Q: An arginine on a short helix stands out at this site, two residues along from a tyrosine. It belongs to an isochorismatase family protein from a Deltaproteobacteria bacterium: MRHANLLDRAQAALVLIDLQEGYRPALHAWERVVAASALLLRGARLLGVPLVVTEQYPRGVGHTASEVAAHFPPALTVVQKMTMSCCGAAQFMEQLRATGCRQVLVAGIETHACINQTVHDLVAAGYQVHVARDATSSRRRSDVEPAWEKMRVAGMLPTSSEQALLELVQSAEATEFKSLQRLLKETVLPPDPR

The starting binder is an antibody Fv: VH: QVQLVQSGAEVKKPGSSVKVSCKASGGDFSKYGTSWVRQAPGQGLEYLGEVMLMLAVENYNKKFKGRVTITADKSTSTAYMELSSLRSEDTAVYYCARDSDDEDDPYSAMGYWGQGTMVTVSS VL: DVVMTQSPLSLPVTLGQPASISCRSSQSLLSASGINYLNWFQQRPGQSPRRLIYKASNRASGVPDRFSGSGSGTDFTLKISRVEAEDVGVYYCMQEYYVPLTFGQGTKLEIK

Backbone model:
């Protein structure tokens, strides 16, 4: 019997929040966040895990980072929003409910802004929420840790990109395991800048 | 409905600055971006930048970034564009334009336009 | 910066006849979600610009149905099915996918 806190590919959806080009010059650890988010997206696609993507005011903030958007499935409709919480956008909730998921795996930016508020709202709506630490950040380091601790108090489950993907694949006997292993082997997450 | 009323025409000396205002009525000022565009006599349209208060967005055309400052005041629903170190080639009509708030097309740029402000730079 | 190139720059047209204006972008304006971030504006003599078309093919509110937009990626077209006297003016395409926002050079439509 499997503990309910482990991600189950039949019940999970990946939510990628506001990882937009406008933050590239200013976000702490941009390179790591983008690499980890791309890894999560590619792994989710490999494992048949549904994807929901948001962009906040993309004309003003830019569109999703090209390194990640290059791996979008062809039929993806990106949710454009103006709210901090994704749950304030009706189209986001519509897409998320359509997945039938009970578990939400979160990546994107900013940890203290749209991530923090979305996580709280999703927990309140009855979802089990996992956040990949390596796939999120803020412009200032000082904003990351307070938000992380607050989300944890609300019941958020900490994870990482590789940890989440290994939970989703579950077994080395899975059909996709060799492809996932190749993806993990070829992906190098840059160290955080000083 | 949404109306943008700009400040009056200005005549300036080279080397000085000008600040054009754009007062918005109708709609939620903080929620929508305000862009600035200029048009020199007989010429086309040129984007200067934009401001959007809700998300603290400030975008500038880097051609003008050292000389242009775009701000907004929520309490008066007024956006401002200031251009410094004026030259004769800055003689133009300056427009403000606000994002669309149409239900089918929210936030696309320049859905509503001000009447324009003529700025003449001459010695 | 994304360069927007309009053709023709001058367009004399007989009343009642169709008109067509091309706009080419140096970068694709098609987003990953299938949206083309291309707008068309009309500026009548002595007036502020007004938006005609948004997202390449959608008419803005109050725009007559004789105006239509088409195209995707880098190549876009504005068509007027039957030119009327009130259509005299300058037409601009503009992209809003990249900052800075950039306009085409303008196409001056005149009645012969």
């Amino acid at each position: 019997m499997r503990h309910a806190n482990l991600l189950d590919r039949a019940q999970a959806a990946l939510v990628l929040i506001d990882l937009q080009e406008g933050y590239r010059p200013a976000l702490h650890a941009w390179e790591r966040v983008v690499a980890a988010s791309a890894l999560l997206l590619r792994g989710a696609r490999l494992l048949g895990v549904p994807l929901v993507v948001t962009e906040q005011y993309p004309r003003g903030v830019g569109h999703t980072a090209s390194e990640v958007a290059a791996h979008f499935p062809p039929a993806l409709t990106v949710v454009q929003k103006m709210t901090m919480s994704c749950c304030g956008a009706a189209q986001f909730m519509e897409q998320l409910r359509a997945t039938g998921c009970r578990q939400v795996l979160v990546a994107g930016i900013e940890t203290h802004a749209c991530i923090n508020q979305t996580v709280h709202d999703l927990v309140a709506a009855g979802y089990q929420v996992h956040v990949a630490r390596d796939a999120t950040s803020s412009r200032r380091r000082s904003d990351v840790e307070p938000a992380w601790e607050k989300m944890r108090v609300a019941g958020m489950l900490p994870t990482s990109s590789e940890q989440a993907l290994l939970e989703l694949v579950q077994s080395a006997e899975a059909t996709e395991f060799k492809s996932l292993q190749r993806l993990l082997k070829e992906t190098v997450l840059p160290p955080d800048p000083r | 409905q949404v109306q943008l009323v700009q400040s009056g025409a200005e005549v300036k000396k080279p080397g000085s600055s000008v600040k054009v205002s754009c007062k918005a009525s109708g709609g939620d000022f903080s929620k929508y971006g305000t862009s600035w565009v200029r048009q020199a006599p007989g010429q086309g349209l040129e984007y200067l930048g934009e401001v959007m208060l809700m998300l603290a967005v400030e975008n500038y055309n880097k051609k003008f970034k050292g000389r242009v400052t775009i701000t907004a005041d929520k309490s008066t629903s007024t956006a401002y564009m200031e251009l410094s170190s004026l030259r004769s080639e800055d003689t133009a009509v300056y427009y403000c334009a606000r994002d669309s708030d149409d239900e089918d097309d929210p936030y696309s740029a320049m859905g509503y336009w001000g009447q324009g402000t003529m700025v003449t730079v001459s010695s | 910066d994304v360069v927007m190139t309009q053709s023709p720059l001058s367009l004399p047209v007989t009343l009642g006849q169709p008109a067509s204006i091309s706009c080419r972008s140096s970068q694709s304006l098609l987003s990953a979600s299938g949206i083309n971030y291309l707008n068309w504006f009309q500026q009548r003599p002595g007036q502020s610009p007004r938006r005609l078309i948004y997202k390449a093919s959608n008419r803005a509110s109050g725009v007559p149905d004789r105006f239509s937009g088409s195209g995707s990626g880098t190549d876009f077209t504005l068509k007027i099915s039957r030119v009327e006297a009130e259509d005299v003016g300058v037409y601009y395409c503009m992209q809003e996918y990249y900052v800075p926002l950039t306009f085409g050079q303008g196409t001056k439509l005149e009645i012969k």

How do they meet?

A: Every structure and binding outcome here comes from a prediction model, not from measurement. Numbering is sequential along each chain; H: and L: mark the binder's heavy and light chains, and target residues have no prefix. Arg59 forms salt bridges with H:Glu50, H:Asp99 and L:Glu96. Tyr57 hydrogen-bonds to the first two and lies against H:Met52, H:Leu55, H:Val57 and H:Tyr107. Each round modifies the parent, the best design so far.

Q: Round 1 makes H:G33S and H:D99K. The glycine grazes Tyr57, while the aspartate bonds to Tyr57 and Arg59. Is the pair expected to enhance or reduce affinity?

A: It is expected to reduce it sharply, and no reliable pose emerges. Lysine probably repels Arg59, though the serine may contribute.

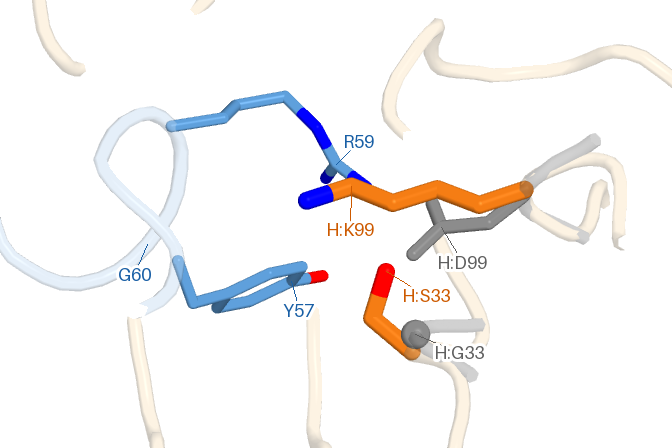
H:G33S and H:D99K overlaid on the parent's pose near Tyr57 and Arg59, with old side chains gray, new ones orange and target residues blue. Only one of the repeated predictions is pictured each time, with dashes for its possible hydrogen bonds; the text goes by what most predictions agree on, which may be fewer bonds.

Q: Round 2 makes H:G33A, H:L55F and L:S33A. The glycine skims Tyr57, the leucine meets Gln56 and Tyr57, and the serine meets Thr77 and Val78. Does the binder hold on any differently?

A: Yes, its predicted hold is far weaker. With its placement uncertain, no single substitution can be blamed.

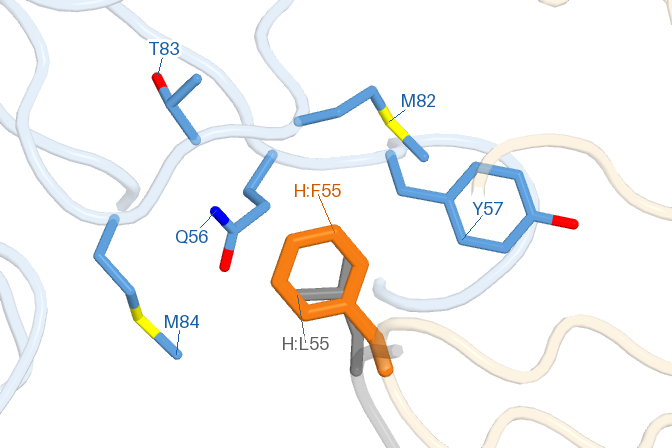
H:L55F near Gln56, Tyr57 and Met82.

Q: Round 3 combines H:G33A, beside Tyr57, with L:A32S and L:Y37F. L:Ala32 touches Phe72; L:Tyr37 touches His63 and hydrogen-bonds to Gln80. Real talk, is this bad news?

A: Yes, predicted binding suffers, and the pose is unreliable. Phenylalanine lacks the hydroxyl for bonding to Gln80, one possible cause.

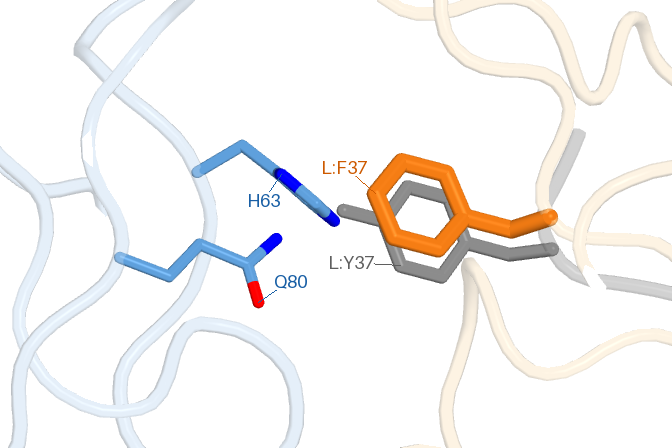
L:Y37F near His63 and Gln80.

Q: Round 4 makes H:E50R, H:L55I and L:A32L. The glutamate bonds to Tyr57 and Arg59, the leucine meets Gln56 and Tyr57, and the alanine meets Phe72. Should affinity rise or fall?

A: It is expected to fall steeply, with no dependable pose. Putting an arginine where Arg59 has an acidic partner plausibly turns attraction into repulsion.

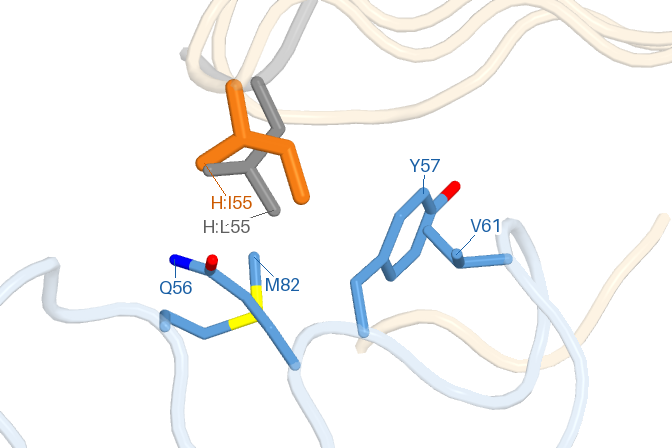
H:L55I near Gln56, Tyr57 and Met82.

Q: Round 5 makes H:S108L, H:A109F and L:V99D. The alanine rests against Arg59, which the other two only brush. Does the hold change?

A: Yes, the modelled hold weakens greatly, and the binder cannot be placed with confidence. The bulkier side chains may crowd Arg59.

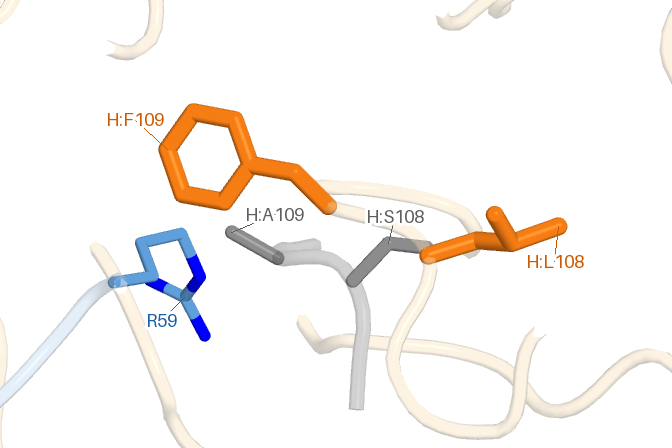
H:A109F and H:S108L near Arg59.

Q: Round 6 makes H:P106I, H:G111A and L:G34R, all at positions without lasting target contact. Is that bad news for binding?

A: No, good news: predicted binding rises, and all three carry forward. L:Arg34 lies against Pro74 and hydrogen-bonds to its backbone, H:Ile106 grazes Gln80, and H:Ala111 makes no consistent contact. H:Asn59 also gains a bond to the Arg59 backbone. The long arginine may help by extending the interface, but its effect is not isolated.

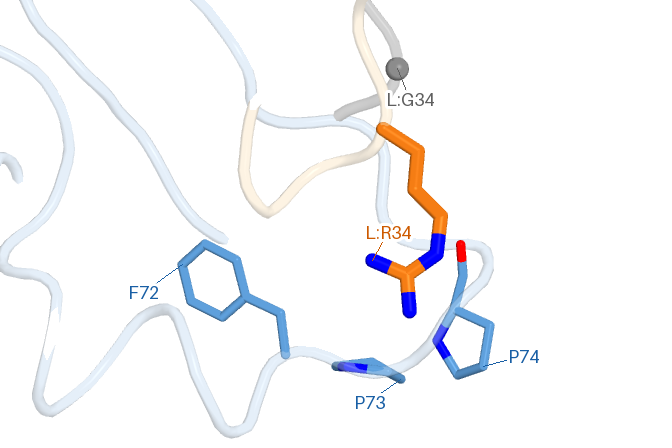
L:G34R near Phe72, Pro73 and Pro74.

Q: Round 7 makes H:L55I, H:D99T and L:L101F. H:Leu55 now touches Gln56 and Met82, the aspartate bonds to Tyr57 and Arg59, and L:Leu101 flanks Arg59. Affinity-enhancing or affinity-reducing?

A: Expected to be strongly reducing, without a trustworthy pose. Removing an acid beside Arg59 is a likely contributor.

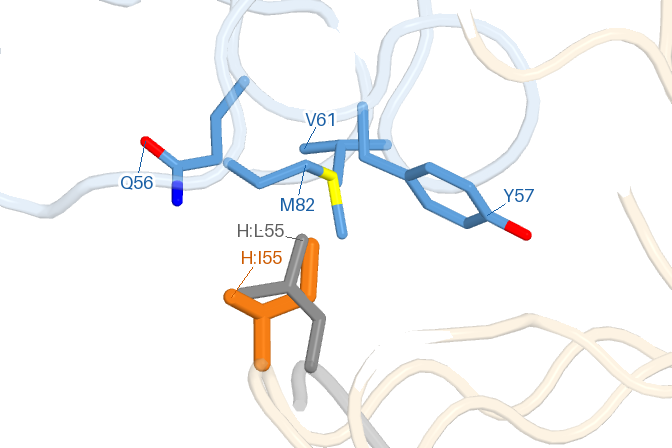
H:L55I beside Gln56, Tyr57 and Met82.

Q: Round 8 makes H:T34I, H:D99Q and H:I106P. The threonine has no regular contact, the aspartate holds Tyr57 and Arg59, and the isoleucine brushes Gln80. Does this variant grip differently?

A: Yes, its predicted grip loosens. H:Gln99 keeps the Tyr57 hydrogen bond but loses the salt bridge, and neither other new residue engages the target. Charge may matter here, although undoing a round 6 substitution could also cost something.

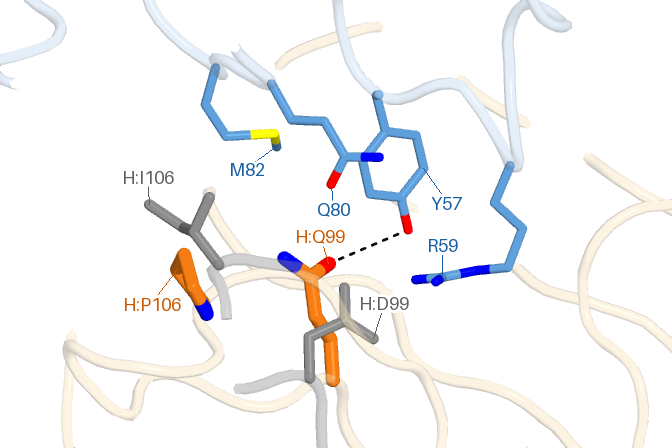
H:D99Q and H:I106P with Tyr57, Arg59 and Gln80.

Q: Round 9 makes H:M52K and L:S33Y. The methionine lies against Tyr57 and Met82, the serine against Val78. Frankly, does binding suffer?

A: Yes, severely in the prediction, which settles on no reliable pose. Lysine may bury a charge in a nonpolar patch, and tyrosine may be too large for the serine's place.

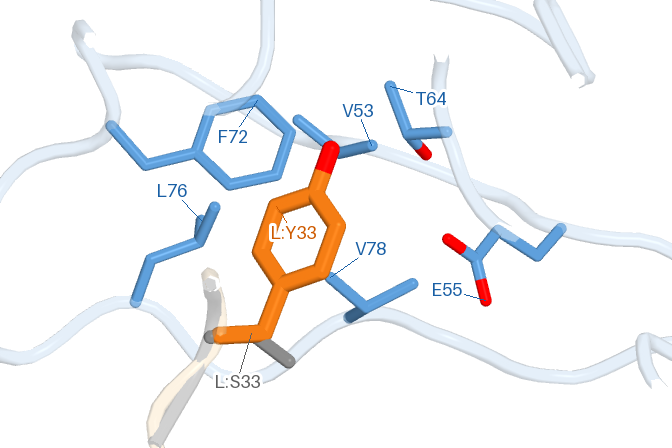
L:S33Y overlaid on the parent's pose near Phe72, Leu76 and Val78.

Q: Round 10 makes H:L55I, L:S33F and L:Y37D. The leucine contacts Gln56 and Met82, the serine Val78, and the tyrosine His63 and Gln80. Which way is affinity expected to move?

A: It is expected to drop a long way, leaving the pose uncertain. Another ring at L:33 could crowd the site, while aspartate probably cannot match the reach of L:Tyr37.

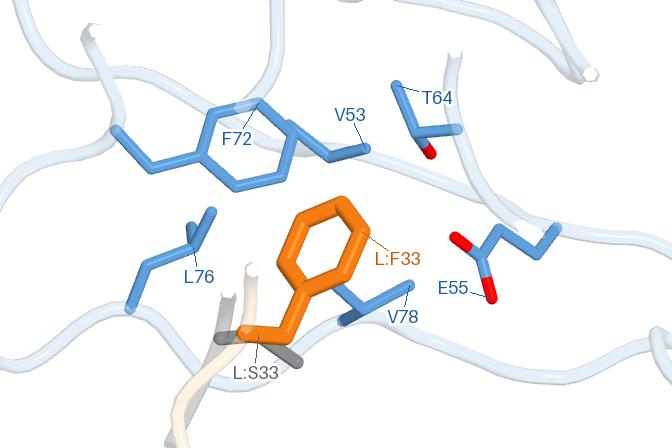
L:S33F overlaid on the parent's pose near Phe72, Leu76 and Val78.

Q: Round 11 makes H:L55D, H:Y107F and L:V99I. The leucine touches Gln56 and Met82, and the valine Arg59. The tyrosine contacts Tyr57 and Gln80 through Met82, hydrogen-bonding to Arg59 and the Met82 backbone. Any difference in hold?

A: Yes, the computed hold weakens. H:Phe107 keeps its backbone bond to Arg59 but loses the bond to Met82 and the Gln80 contact. H:Asp55 bonds to Gln56 but leaves Met82, and L:Ile99 only skims Arg59 and Gly60. Poorer contact around Met82 may be part of the cost.

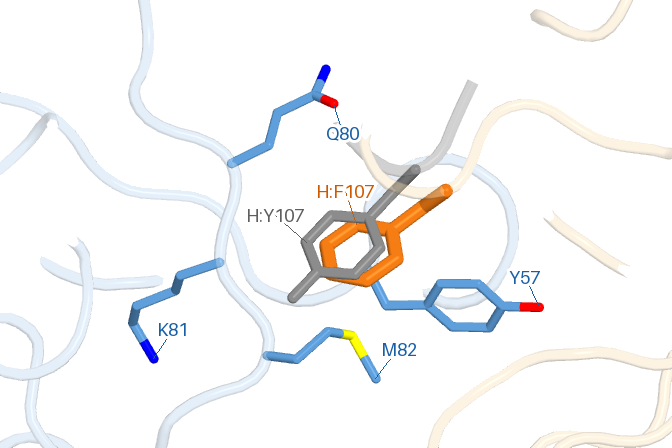
H:Y107F near Tyr57, Gln80, Lys81 and Met82.

Q: Round 12 makes H:V57I and H:D99E. The valine meets Tyr57 and Gly60; the aspartate bonds to Tyr57 and Arg59. Honestly, is this bad news?

A: No, predicted binding rises greatly, and both join the parent. H:Glu99 keeps both bonds and also presses against Tyr57, while H:Ile57 retains only the Tyr57 contact. H:Asn59 and L:Ser33 gain bonds to the Gly60 and Val78 backbones respectively, though H:Glu50 loses its bond to Tyr57. The extra carbon in each substitution may improve the fit around Tyr57.

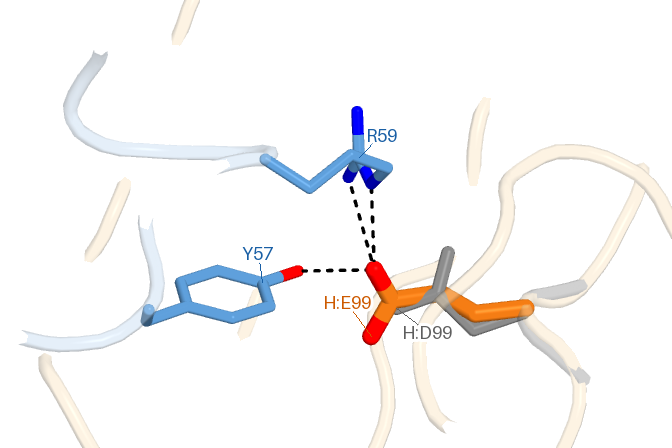
H:D99E near Tyr57 and Arg59, with the earlier binder overlaid on the new pose.

Q: Round 13 makes H:E99F, H:Y107D and L:Y37P. The glutamate holds Tyr57 and Arg59, H:Tyr107 contacts both plus Met82, and L:Tyr37 engages His63 and Gln80. Enhancing or reducing?

A: Expected to be heavily reducing. H:Phe99 touches Tyr57 and Met82 without the glutamate's polar bonds, H:Asp107 loses Tyr57, and L:Pro37 makes no stable contact. These losses probably add up.

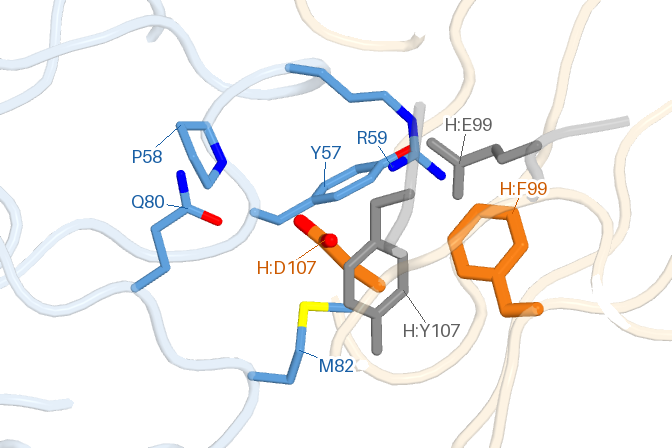
H:Y107D and H:E99F near Tyr57, Arg59 and Met82.

Q: Round 14 makes H:M110L, L:Y98F and L:P100I, replacing residues that have no persistent target contact. Does the binder hold on differently?

A: Yes, it is predicted to hold on better, and this becomes the parent. L:Phe98 and L:Ile100 merely brush Arg59, and H:Leu110 stays uninvolved. L:Val99, however, gains a backbone hydrogen bond to Arg59 and contacts with Gly60 and Val61, while H:Glu99 loses its salt bridge. Replacing proline may let the light-chain loop settle closer.

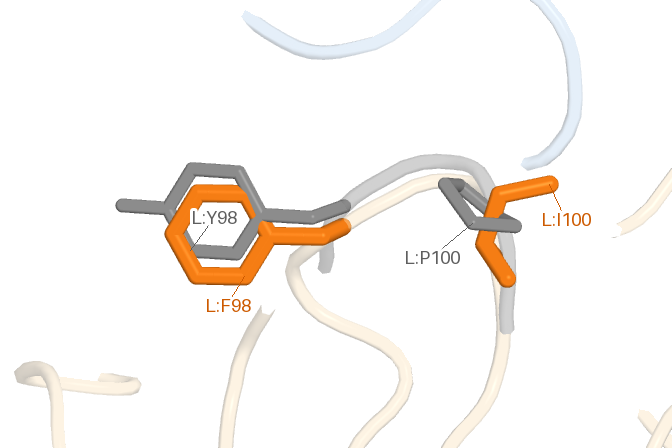
L:Y98F and L:P100I, with no target residue close enough to draw.

Q: Round 15 makes L:Y97F and L:L101F. The tyrosine rests on His63, the leucine on Arg59. Real talk, does this hurt?

A: Yes, predicted binding suffers. Both contacts persist, and L:Phe97 even adds a backbone hydrogen bond to His63, so the contacts do not explain the decline.

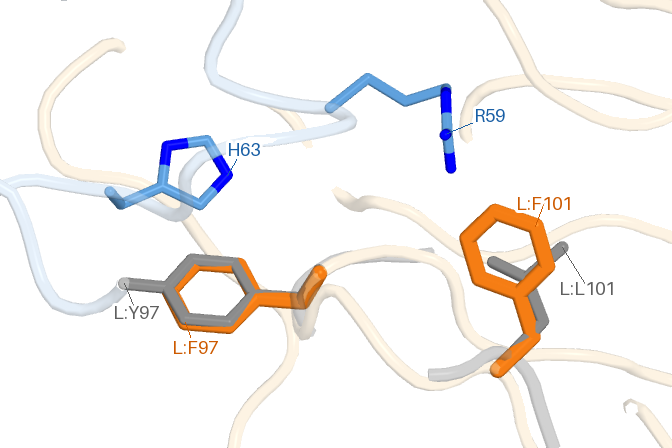
L:Y97F and L:L101F near Arg59 and His63.

Q: Round 16 makes H:E99L and L:Y97S. The glutamate touches and hydrogen-bonds to Tyr57, and the tyrosine lies against His63. Is affinity expected to rise or fall?

A: It is expected to fall sharply. H:Leu99 touches Tyr57 and Arg59 without the hydrogen bond, L:Ser97 scarcely reaches His63, and the light chain's bonds to Val78 and Gln80 disappear. Losing a polar partner and a ring together may loosen the wider interface.

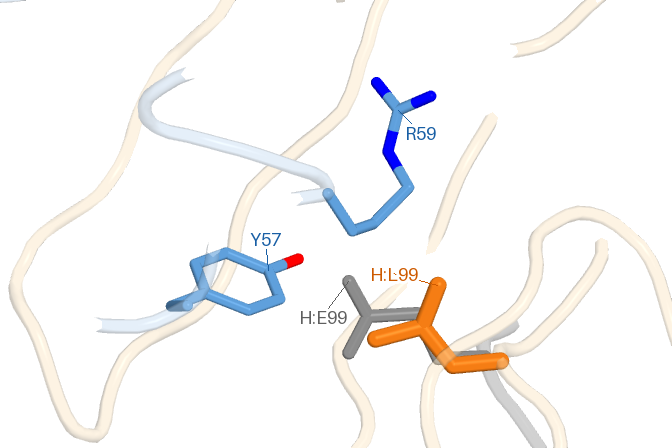
H:E99L near Tyr57 and Arg59.

Q: Which design comes out best?

A: The round 14 design, predicted to bind far better than the start and with a confidently modelled interface. It carries H:V57I, H:D99E, H:P106I, H:M110L, H:G111A, L:G34R, L:Y98F and L:P100I.

Its sequence is: VH: QVQLVQSGAEVKKPGSSVKVSCKASGGDFSKYGTSWVRQAPGQGLEYLGEVMLMLAIENYNKKFKGRVTITADKSTSTAYMELSSLRSEDTAVYYCARESDDEDDIYSALAYWGQGTMVTVSS VL: DVVMTQSPLSLPVTLGQPASISCRSSQSLLSASRINYLNWFQQRPGQSPRRLIYKASNRASGVPDRFSGSGSGTDFTLKISRVEAEDVGVYYCMQEYFVILTFGQGTKLEIK

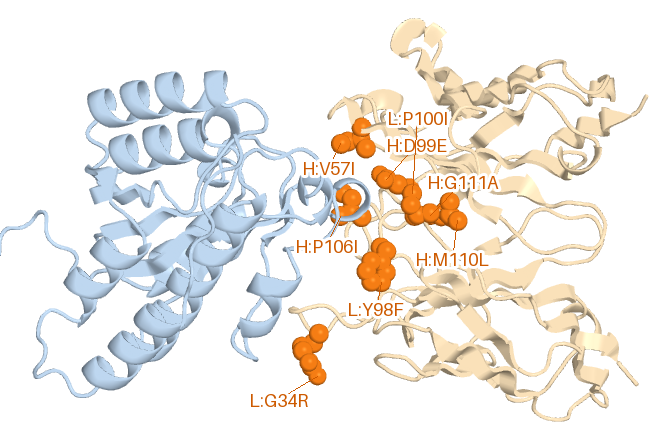
The whole final complex, with the target pale blue, the binder pale orange and side chains that differ from the start as orange spheres.

Q: So what does this target want from a binder?

A: The predictions favor acids beside Tyr57 and Arg59: H:Glu50 bonds to both, and H:Glu99 to Tyr57. They favor nonpolar or aromatic cover over Tyr57 and Met82, supplied by H:Met52, H:Met54, H:Leu55, H:Ile57 and H:Tyr107. Along the short helix, H:Asn59 and the L:Val99 backbone provide hydrogen bonds, with L:Leu101 flanking Arg59. Small L:Ala32 and L:Ser33 suit Phe72 and Val78, while L:Tyr37 and L:Tyr97 meet His63, the former also bonding to Gln80.

Substitutions always come in groups here, so individual preferences remain inferences. Still, the predictions argue against positive charge at H:50, H:52 or H:99, neutral replacements for the H:99 acid, added bulk at L:33, L:101 or H:109, and removing the tyrosines at H:107, L:37 and L:97.